# Nanobody edits against a translation elongation factor-like protein

A phenylalanine on a loop is the only aromatic residue in the site this nanobody covers on a translation elongation factor-like protein. Around it lie strands and loops of mixed polar, charged and aliphatic character. All structures and effects on binding described here come from a model, with no laboratory measurement behind them.

Target sequence: MAGDITHYFPKVKAAVFKCRVPLAIGDAVWVKGRNTDFRQTVGSMQIDRRPIERAVKGQEIGLEVFKDVHEGDGIYLAKT

Starting nanobody: QVQLQESGGGLVQAGGSLRLSCAASGYTISLLTTGWYRQAPGKEREFVAAILSIGSTYYADSVKGRFTISRDNAKNTVYLQMNSLKPEDTAVYYCAAKRRGFFEYSYWGQGTQVTVSS

Co-folded model of the target and the binder:
């Protein structure tokens, strides 16, 4: 599990979670919750409104998502 | 300053095809996330398709399987191939772009009208 979504900004489609594992631009992720089930590539991430290319365990990040998500949805690394 | 110019819109019969073009200037298109949005009269602007700087593509459910987004880095241009067009696809189509890492689309074209007749 890469993280649990704690907040979602629907205007900019940014999901906030604390990383449990490293994430990088280009990683495949699976977003899964009660009404959420889709896969996407990590295309944009930010910390404190600054773009980043990698996140490490313990960092709270914003991740661009391409479908709406909800607080409590899980984010998982998808295997290549 | 990034500038985006759409072209290729027009009137087409239901079931027909159009290809929209979005030519970028002032920045390398391969370093942008580029998307297409559309807006019908009296409706909110809606997402159609996007191509990430890294090449991954995403589509709205309503167009998946009919529309294809692609990019030609040599021409600094993104395309939207629209097949099997329906009257419901009638809208002004906007090209939008943002630099990788940013969440909001900062650059927008002027829009091109697509009208699909029955």
């Amino acid at each position: 599990m890469a993280g649990d979504i704690t907040h979602y900004f629907p205007k900019v489609k940014a999901a906030v979670f604390k990383c449990r594992v490293p994430l990088a631009i280009g990683d495949a992720v699976w977003v899964k919750g009660r009404n959420t089930d889709f896969r996407q590539t990590v295309g944009s991430m930010q910390i404190d409104r600054r773009p980043i290319e990698r996140a490490v365990k313990g960092q709270e990040i914003g991740l661009e998502v391409f479908k709406d998500v909800h607080e409590g949805d899980g984010i998982y690394l998808a295997k290549t | 300053q990034v500038q985006l110019q759409e072209s290729g819109g027009g009137l087409v019969q239901a079931g027909g095809s159009l290809r929209l073009s979005c030519a970028a200037s002032g920045y390398t298109i391969s370093l942008l996330t580029t998307g297409w949005y559309r807006q019908a009269p009296g409706k909110e602007r809606e997402f159609v398709a996007a191509i990430l700087s890294i090449g991954s593509t995403y589509y709205a459910d309503s167009v998946k399987g009919r529309f294809t987004i692609s990019r030609d880095n040599a021409k600094n241009t993104v395309y939207l191939q629209m097949n099997s067009l329906k009257p419901e696809d009638t809208a002004v189509y906007y090209c939008a772009a943002k630099r990788r890492g940013f969440f909001e689309y900062s650059y927008w074209g002027q829009g091109t009208q697509v009208t699909v007749s029955s």

Residues are numbered sequentially along each chain, without an antibody numbering scheme. Every round edits the template, meaning the best nanobody so far, and is compared with it.

## The CDR2 and CDR3 contacts

In round 1, S56T/E104G weakens predicted binding. In the template, Ser56 of CDR2 hydrogen-bonds to target Thr41, and Glu104 of CDR3 rests against target Val12. The variant has no reliable pose, so the added methyl group and the deleted side chain are both possible causes.

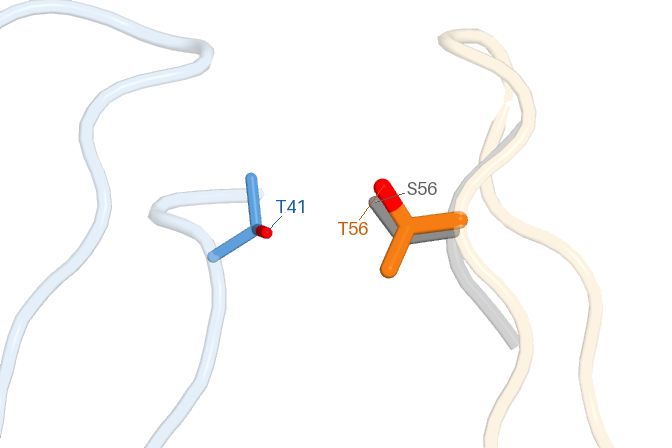
S56T beside target Thr41, with the old side chain in gray, the new one in orange and target residues in blue. Here and below, any dashes link polar atoms that lie close in one sampled model; the text follows the consensus of the predictions, so the two can differ.

Round 2 tests I54D/K98I, which is predicted to underperform the template. CDR2 Ile54 lies against target Thr41, and CDR3 Lys98 forms a salt bridge with target Glu64. The model cannot place the variant with confidence. Charging a nonpolar contact and removing an ion pair could each be costly.

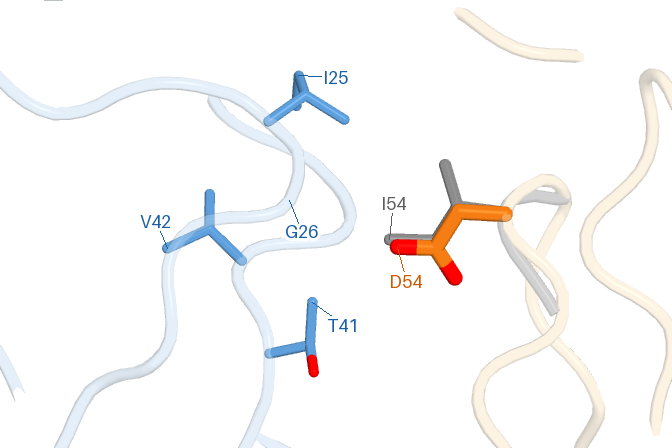
I54D, laid onto the earlier pose, near target Ile25, Gly26, Thr41 and Val42.

With Y58D/F103Y in round 3, computed binding worsens. CDR2 Tyr58 leans on target Gln40 and Phe66 and hydrogen-bonds to Thr41, including its backbone. CDR3 Phe103 sits in a pocket formed by target Val12, Ala14, Ser44, Met45, Gln46, Gly62, Leu63 and Glu64. Both edits add polarity at packed positions, but the uncertain pose leaves their effects unresolved.

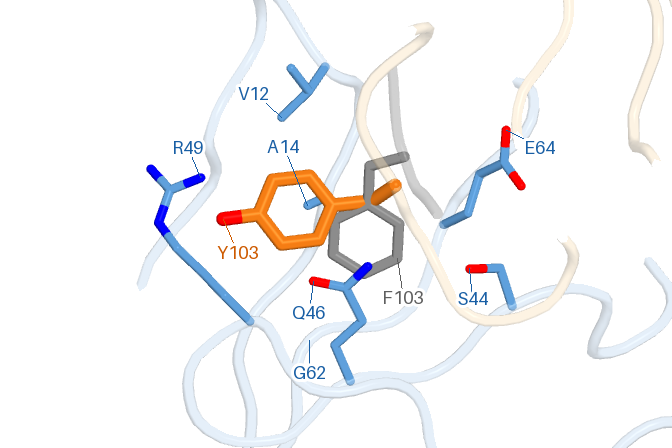
F103Y among target Val12, Ala14, Gln46, Gly62 and Glu64.

Round 4 evaluates Y58A/G101N, and the result is a looser predicted binder, again without a dependable pose. Alanine is probably too short to reach target Gln40 and Phe66. The backbone of CDR3 Gly101 hydrogen-bonds to target Ser44 and Gln46, a close approach that a side chain might obstruct.

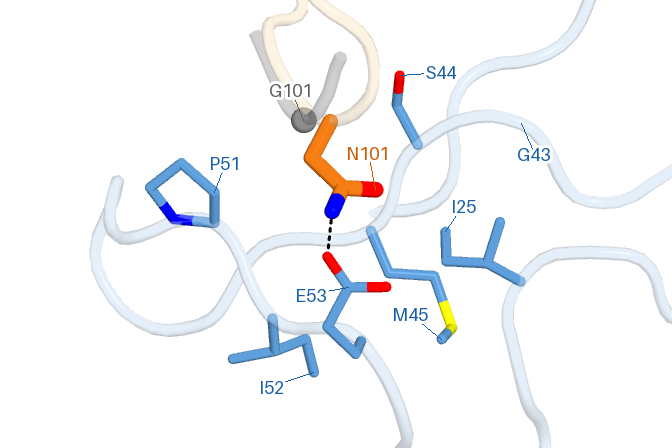
G101N near target Gly43, Ser44, Met45 and Pro51.

In round 5, F103R weakens modelled binding. No convincing pose emerges, but this edit stands alone, so the loss belongs to position 103. The pocket lined by target Val12, Ala14 and Leu63 apparently suits a neutral ring better than a flexible cation, even with Glu64 nearby.

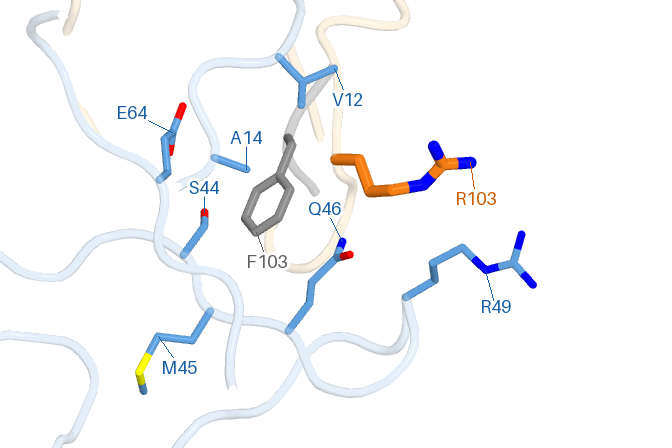
F103R, laid onto the earlier pose, among target Val12, Ala14, Met45 and Glu64.

Round 6 tests S56A/Y58Q, which is predicted to outperform the template and replaces it. Ala56 packs against target Thr41 where serine made a hydrogen bond. Gln58 keeps the contacts with target Gln40 and Phe66 but gives up tyrosine's bonds to Thr41. Elsewhere, nanobody Leu52 gains contact with Thr41, and the Phe102 backbone bonds to target Ser44. Close packing may serve Thr41 better than the lost hydrogen bonds, though neither edit can be credited alone.

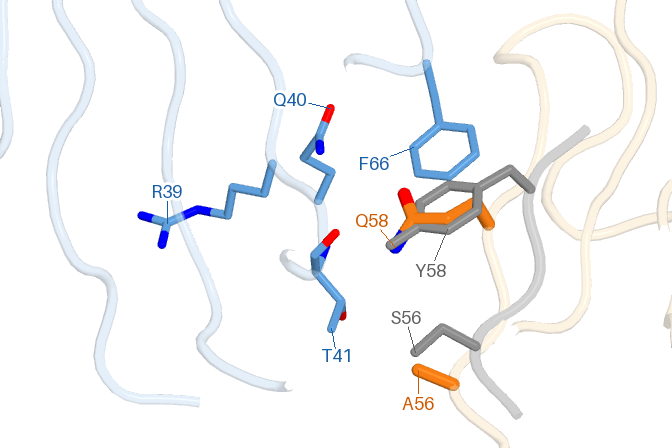
S56A/Y58Q beside target Arg39, Gln40, Thr41 and Phe66.

## The loop tips near target Ile25 and Pro51

With I54V in round 7, predicted binding roughly holds, and the template is retained. Ile54 now packs against target Ile25, whereas valine, one carbon smaller, only grazes Ile25 and Gly26. That packing seems to contribute little.

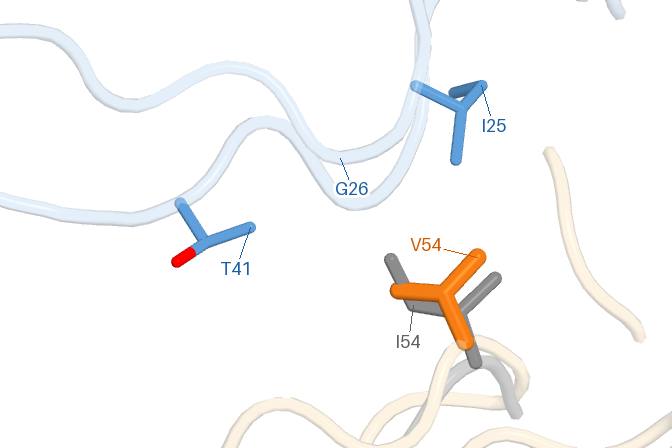
I54V near target Ile25, Gly26 and Thr41.

Round 8 evaluates F102T/E104W and yields a looser binder in the model. Thr102 preserves the backbone bond to target Ser44 but loses the ring's contact with Pro51. Trp104 meets target Val12, as glutamate did, and nanobody Lys98 gains a hydrogen bond to Ser44. Aromatic rings stack well on proline, so the lost contact is a plausible cause, although tryptophan may share responsibility.

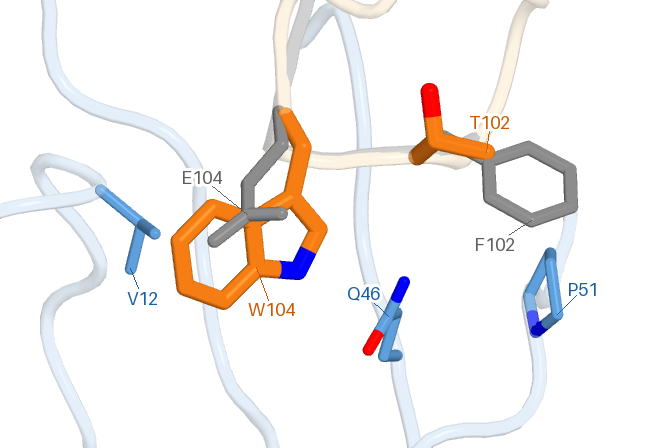
F102T/E104W with target Val12, Gln46 and Pro51.

In round 9, R99E/F102Y strengthens predicted binding, and both edits are carried forward. CDR3 position 99 makes no stable target contact with either charge. Tyr102, like phenylalanine, covers target Pro51 and bonds to Ser44 through its backbone. These unchanged contacts do not explain the gain.

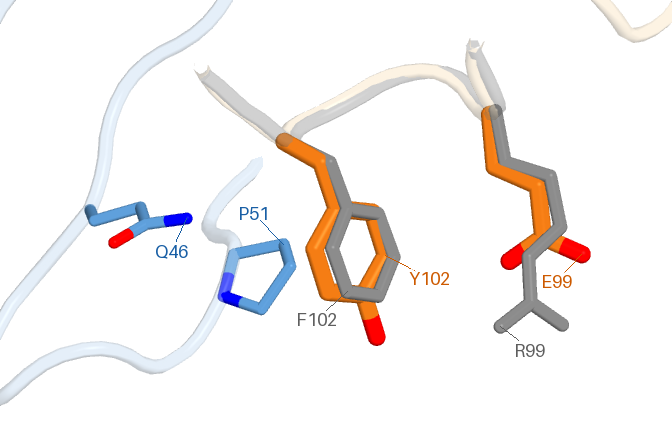
R99E/F102Y with target Gln46 and Pro51.

Round 10 tests S53T, which outperforms the template in the prediction and is adopted. Neither serine nor threonine at this CDR2 position contacts the target steadily. Contact with target Ile25, however, passes from nanobody Ile54 to Arg100. The branched threonine may act indirectly by adjusting how the loops sit.

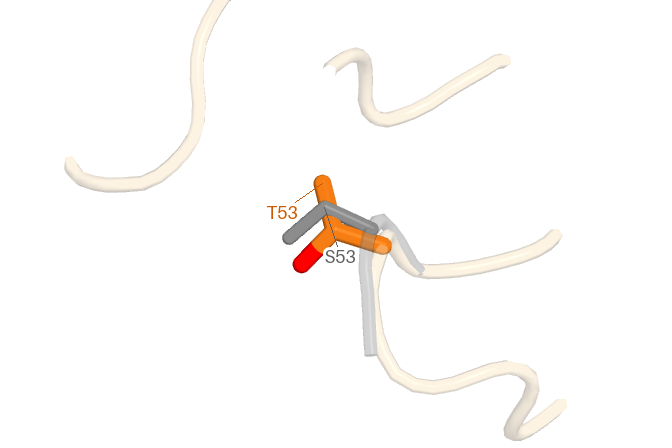
S53T, with no target residue close enough to be drawn.

When I54V returns in round 11, computed binding improves, and valine joins the template. Both side chains only brush target Ile25, Gly26 and Thr41, so the contacts offer no explanation. The difference from round 7 may reflect the altered template, in which Ile54 has no Ile25 packing left to lose.

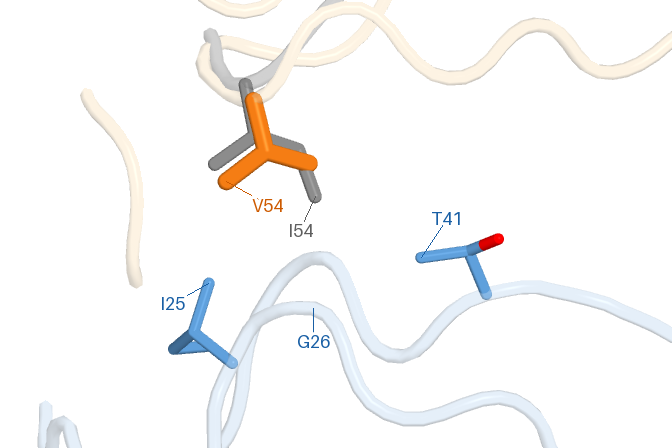
I54V in the Thr53 background, near target Ile25, Gly26 and Thr41.

## The Thr41–Phe66 surface and the neighboring CDR3 sites

Round 12 evaluates L52F/Y105H, and the result is a much looser predicted binder. Phe52 meets the same target residues as leucine, namely Thr41, Gly43 and Phe66, while His105 loses tyrosine's slight touch on target Glu64. Nanobody Thr57 and Gln58 gain hydrogen bonds to Thr41, and Val54 takes over target Ile25 from Arg100. Ala56 loses Thr41, and Gly101 loses its bond to target Ser44. The bulkier ring may shift both loops, but the two edits are not separated.

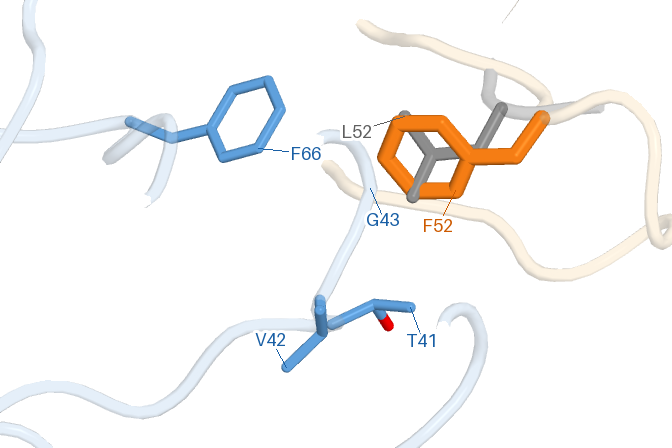
L52F against target Thr41, Val42, Gly43 and Phe66.

In round 13, V54K/E104D greatly weakens modelled binding. Lys54 loses valine's light contacts with target Ile25, Gly26 and Thr41, and the shorter Asp104 scarcely reaches target Val12. Each edit gives up some contact with nonpolar surface, though these small changes hardly account for so large a drop.

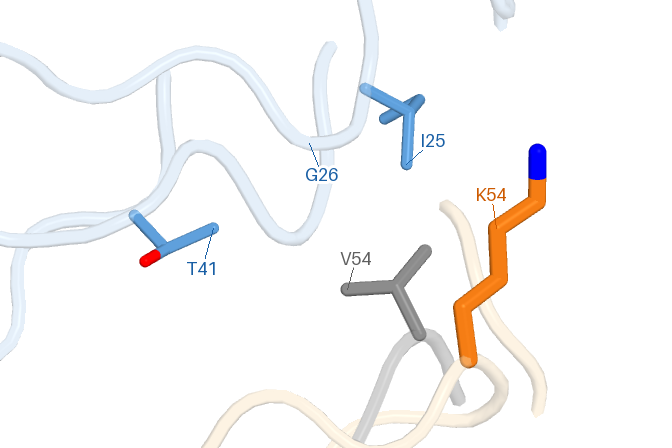
V54K near target Ile25, Gly26 and Thr41.

Round 14 tests L52S/Q58I, which is predicted to fall far below the template and has no trustworthy pose. Both template residues contact target Phe66. Serine probably cannot fill leucine's space over target Thr41 and Gly43, and branched isoleucine may fit beside Gln40 less well than glutamine.

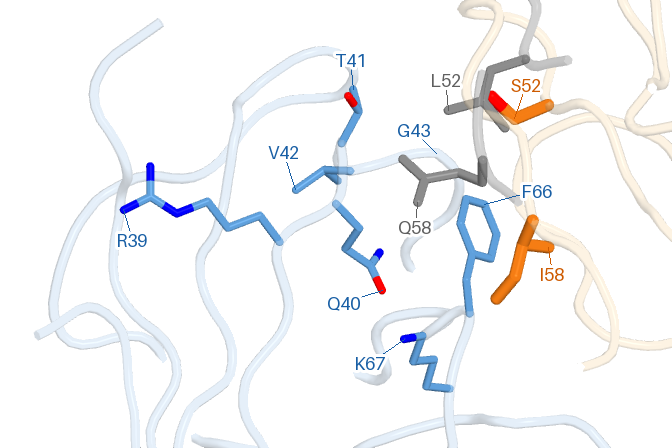
L52S/Q58I near target Gln40, Thr41, Gly43 and Phe66.

With R100Y/Y102I in round 15, predicted binding worsens sharply and the pose becomes uncertain. In the template, Arg100 lies along target Ile25 and pairs with Glu53, while Tyr102 covers Pro51. Tyrosine cannot supply that salt bridge, and isoleucine lacks a flat face for the proline. Either loss could matter.

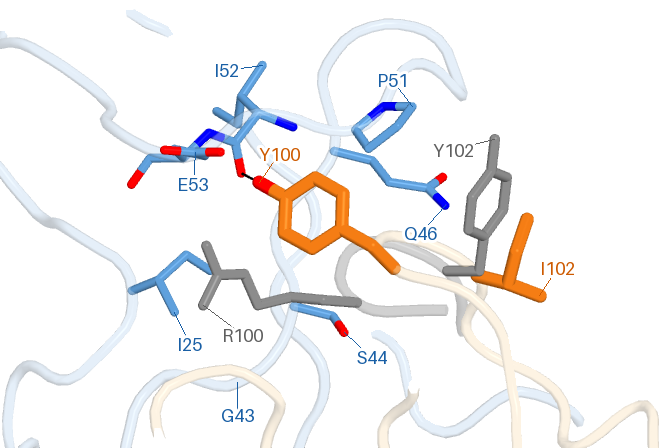
R100Y/Y102I near target Ile25, Ser44, Pro51 and Glu53.

Round 16 evaluates V54L/F103Y, giving a far looser binder in the model. Leu54 still grazes target Ile25 and Gly26, but no longer Thr41. Tyr103 gains a hydrogen bond to the backbone of target Gly62 while losing packing against Ser44, Met45 and Leu63. The hydroxyl may unseat the ring, which would agree with round 3, although F103Y is paired with another edit both times.

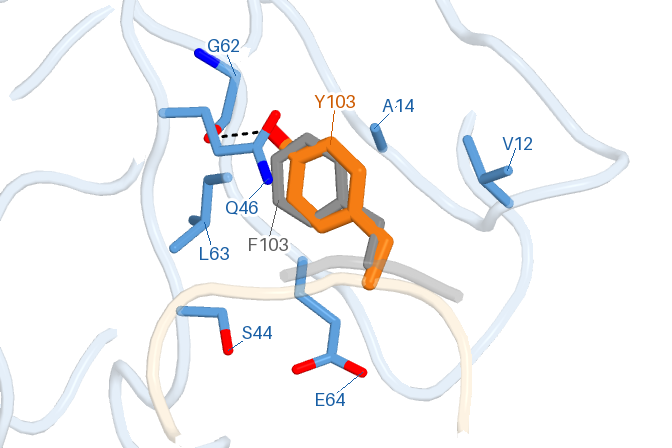
F103Y among target Val12, Ala14, Ser44, Gly62, Leu63 and Glu64.

In round 17, A56L severely weakens predicted binding. Ala56 sits against target Thr41, and the model finds no convincing placement for the leucine variant. This isolated edit suggests there is little room here, consistent with the earlier loss when threonine was tried alongside E104G.

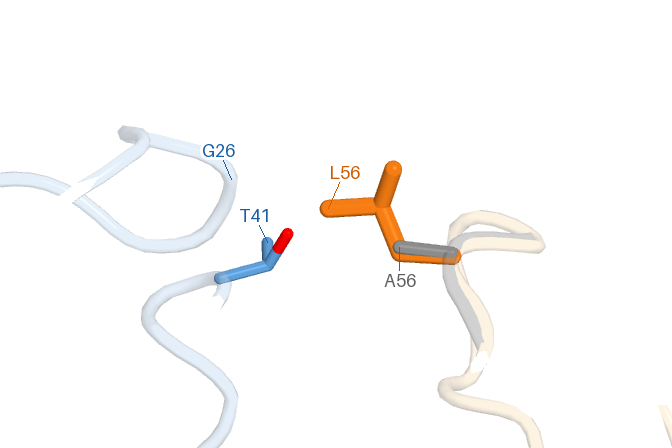
A56L, laid onto the earlier pose, beside target Gly26 and Thr41.

## The complete interface

The best design is the template from round 11, carrying S53T/I54V/S56A/Y58Q/R99E/F102Y. Its predicted binding is far better than that of the starting nanobody, and confidence in the modelled interface is moderate.

Final nanobody: QVQLQESGGGLVQAGGSLRLSCAASGYTISLLTTGWYRQAPGKEREFVAAILTVGATQYADSVKGRFTISRDNAKNTVYLQMNSLKPEDTAVYYCAAKERGYFEYSYWGQGTQVTVSS

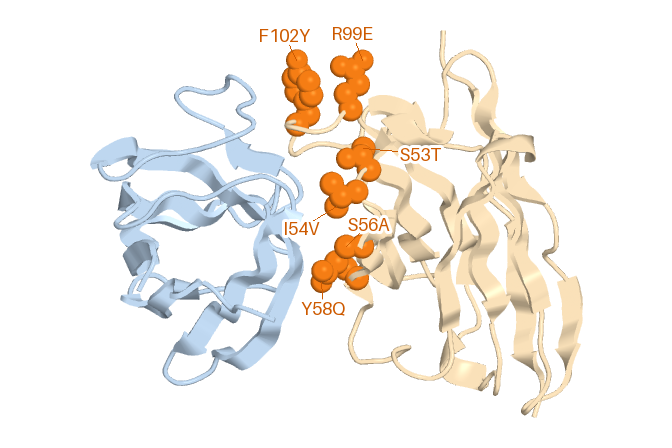
The final complex, with the target in pale blue, the nanobody in pale orange and side chains that differ from the start as orange spheres.

The predictions favor a CDR3 that seats phenylalanine at 103 in the pocket around target Val12, Ala14 and Leu63. They also favor an aromatic ring at 102 over target Pro51 and glycine at 101, with both backbones bonding to Ser44. Nanobody Glu104 rests on target Val12. Three salt bridges persist, joining nanobody Lys98, Arg100 and Asp61 to target Glu64, Glu53 and Lys67, respectively, though none is tested in isolation.

On the CDR2 side, the model prefers compact packing to extra hydrogen bonds with target Thr41. Leucine at 52 and alanine at 56 cover that residue, while glutamine at 58 joins Leu52 and framework Phe47 around target Phe66. Threonine at 53 and then valine at 54 help despite little or no direct contact.

The clearest things to avoid are arginine at 103 and bulk at 56. Paired edits also argue, less directly, against tyrosine at 103, charge at 54, loss of the ring at 102, and much larger or smaller side chains at 52.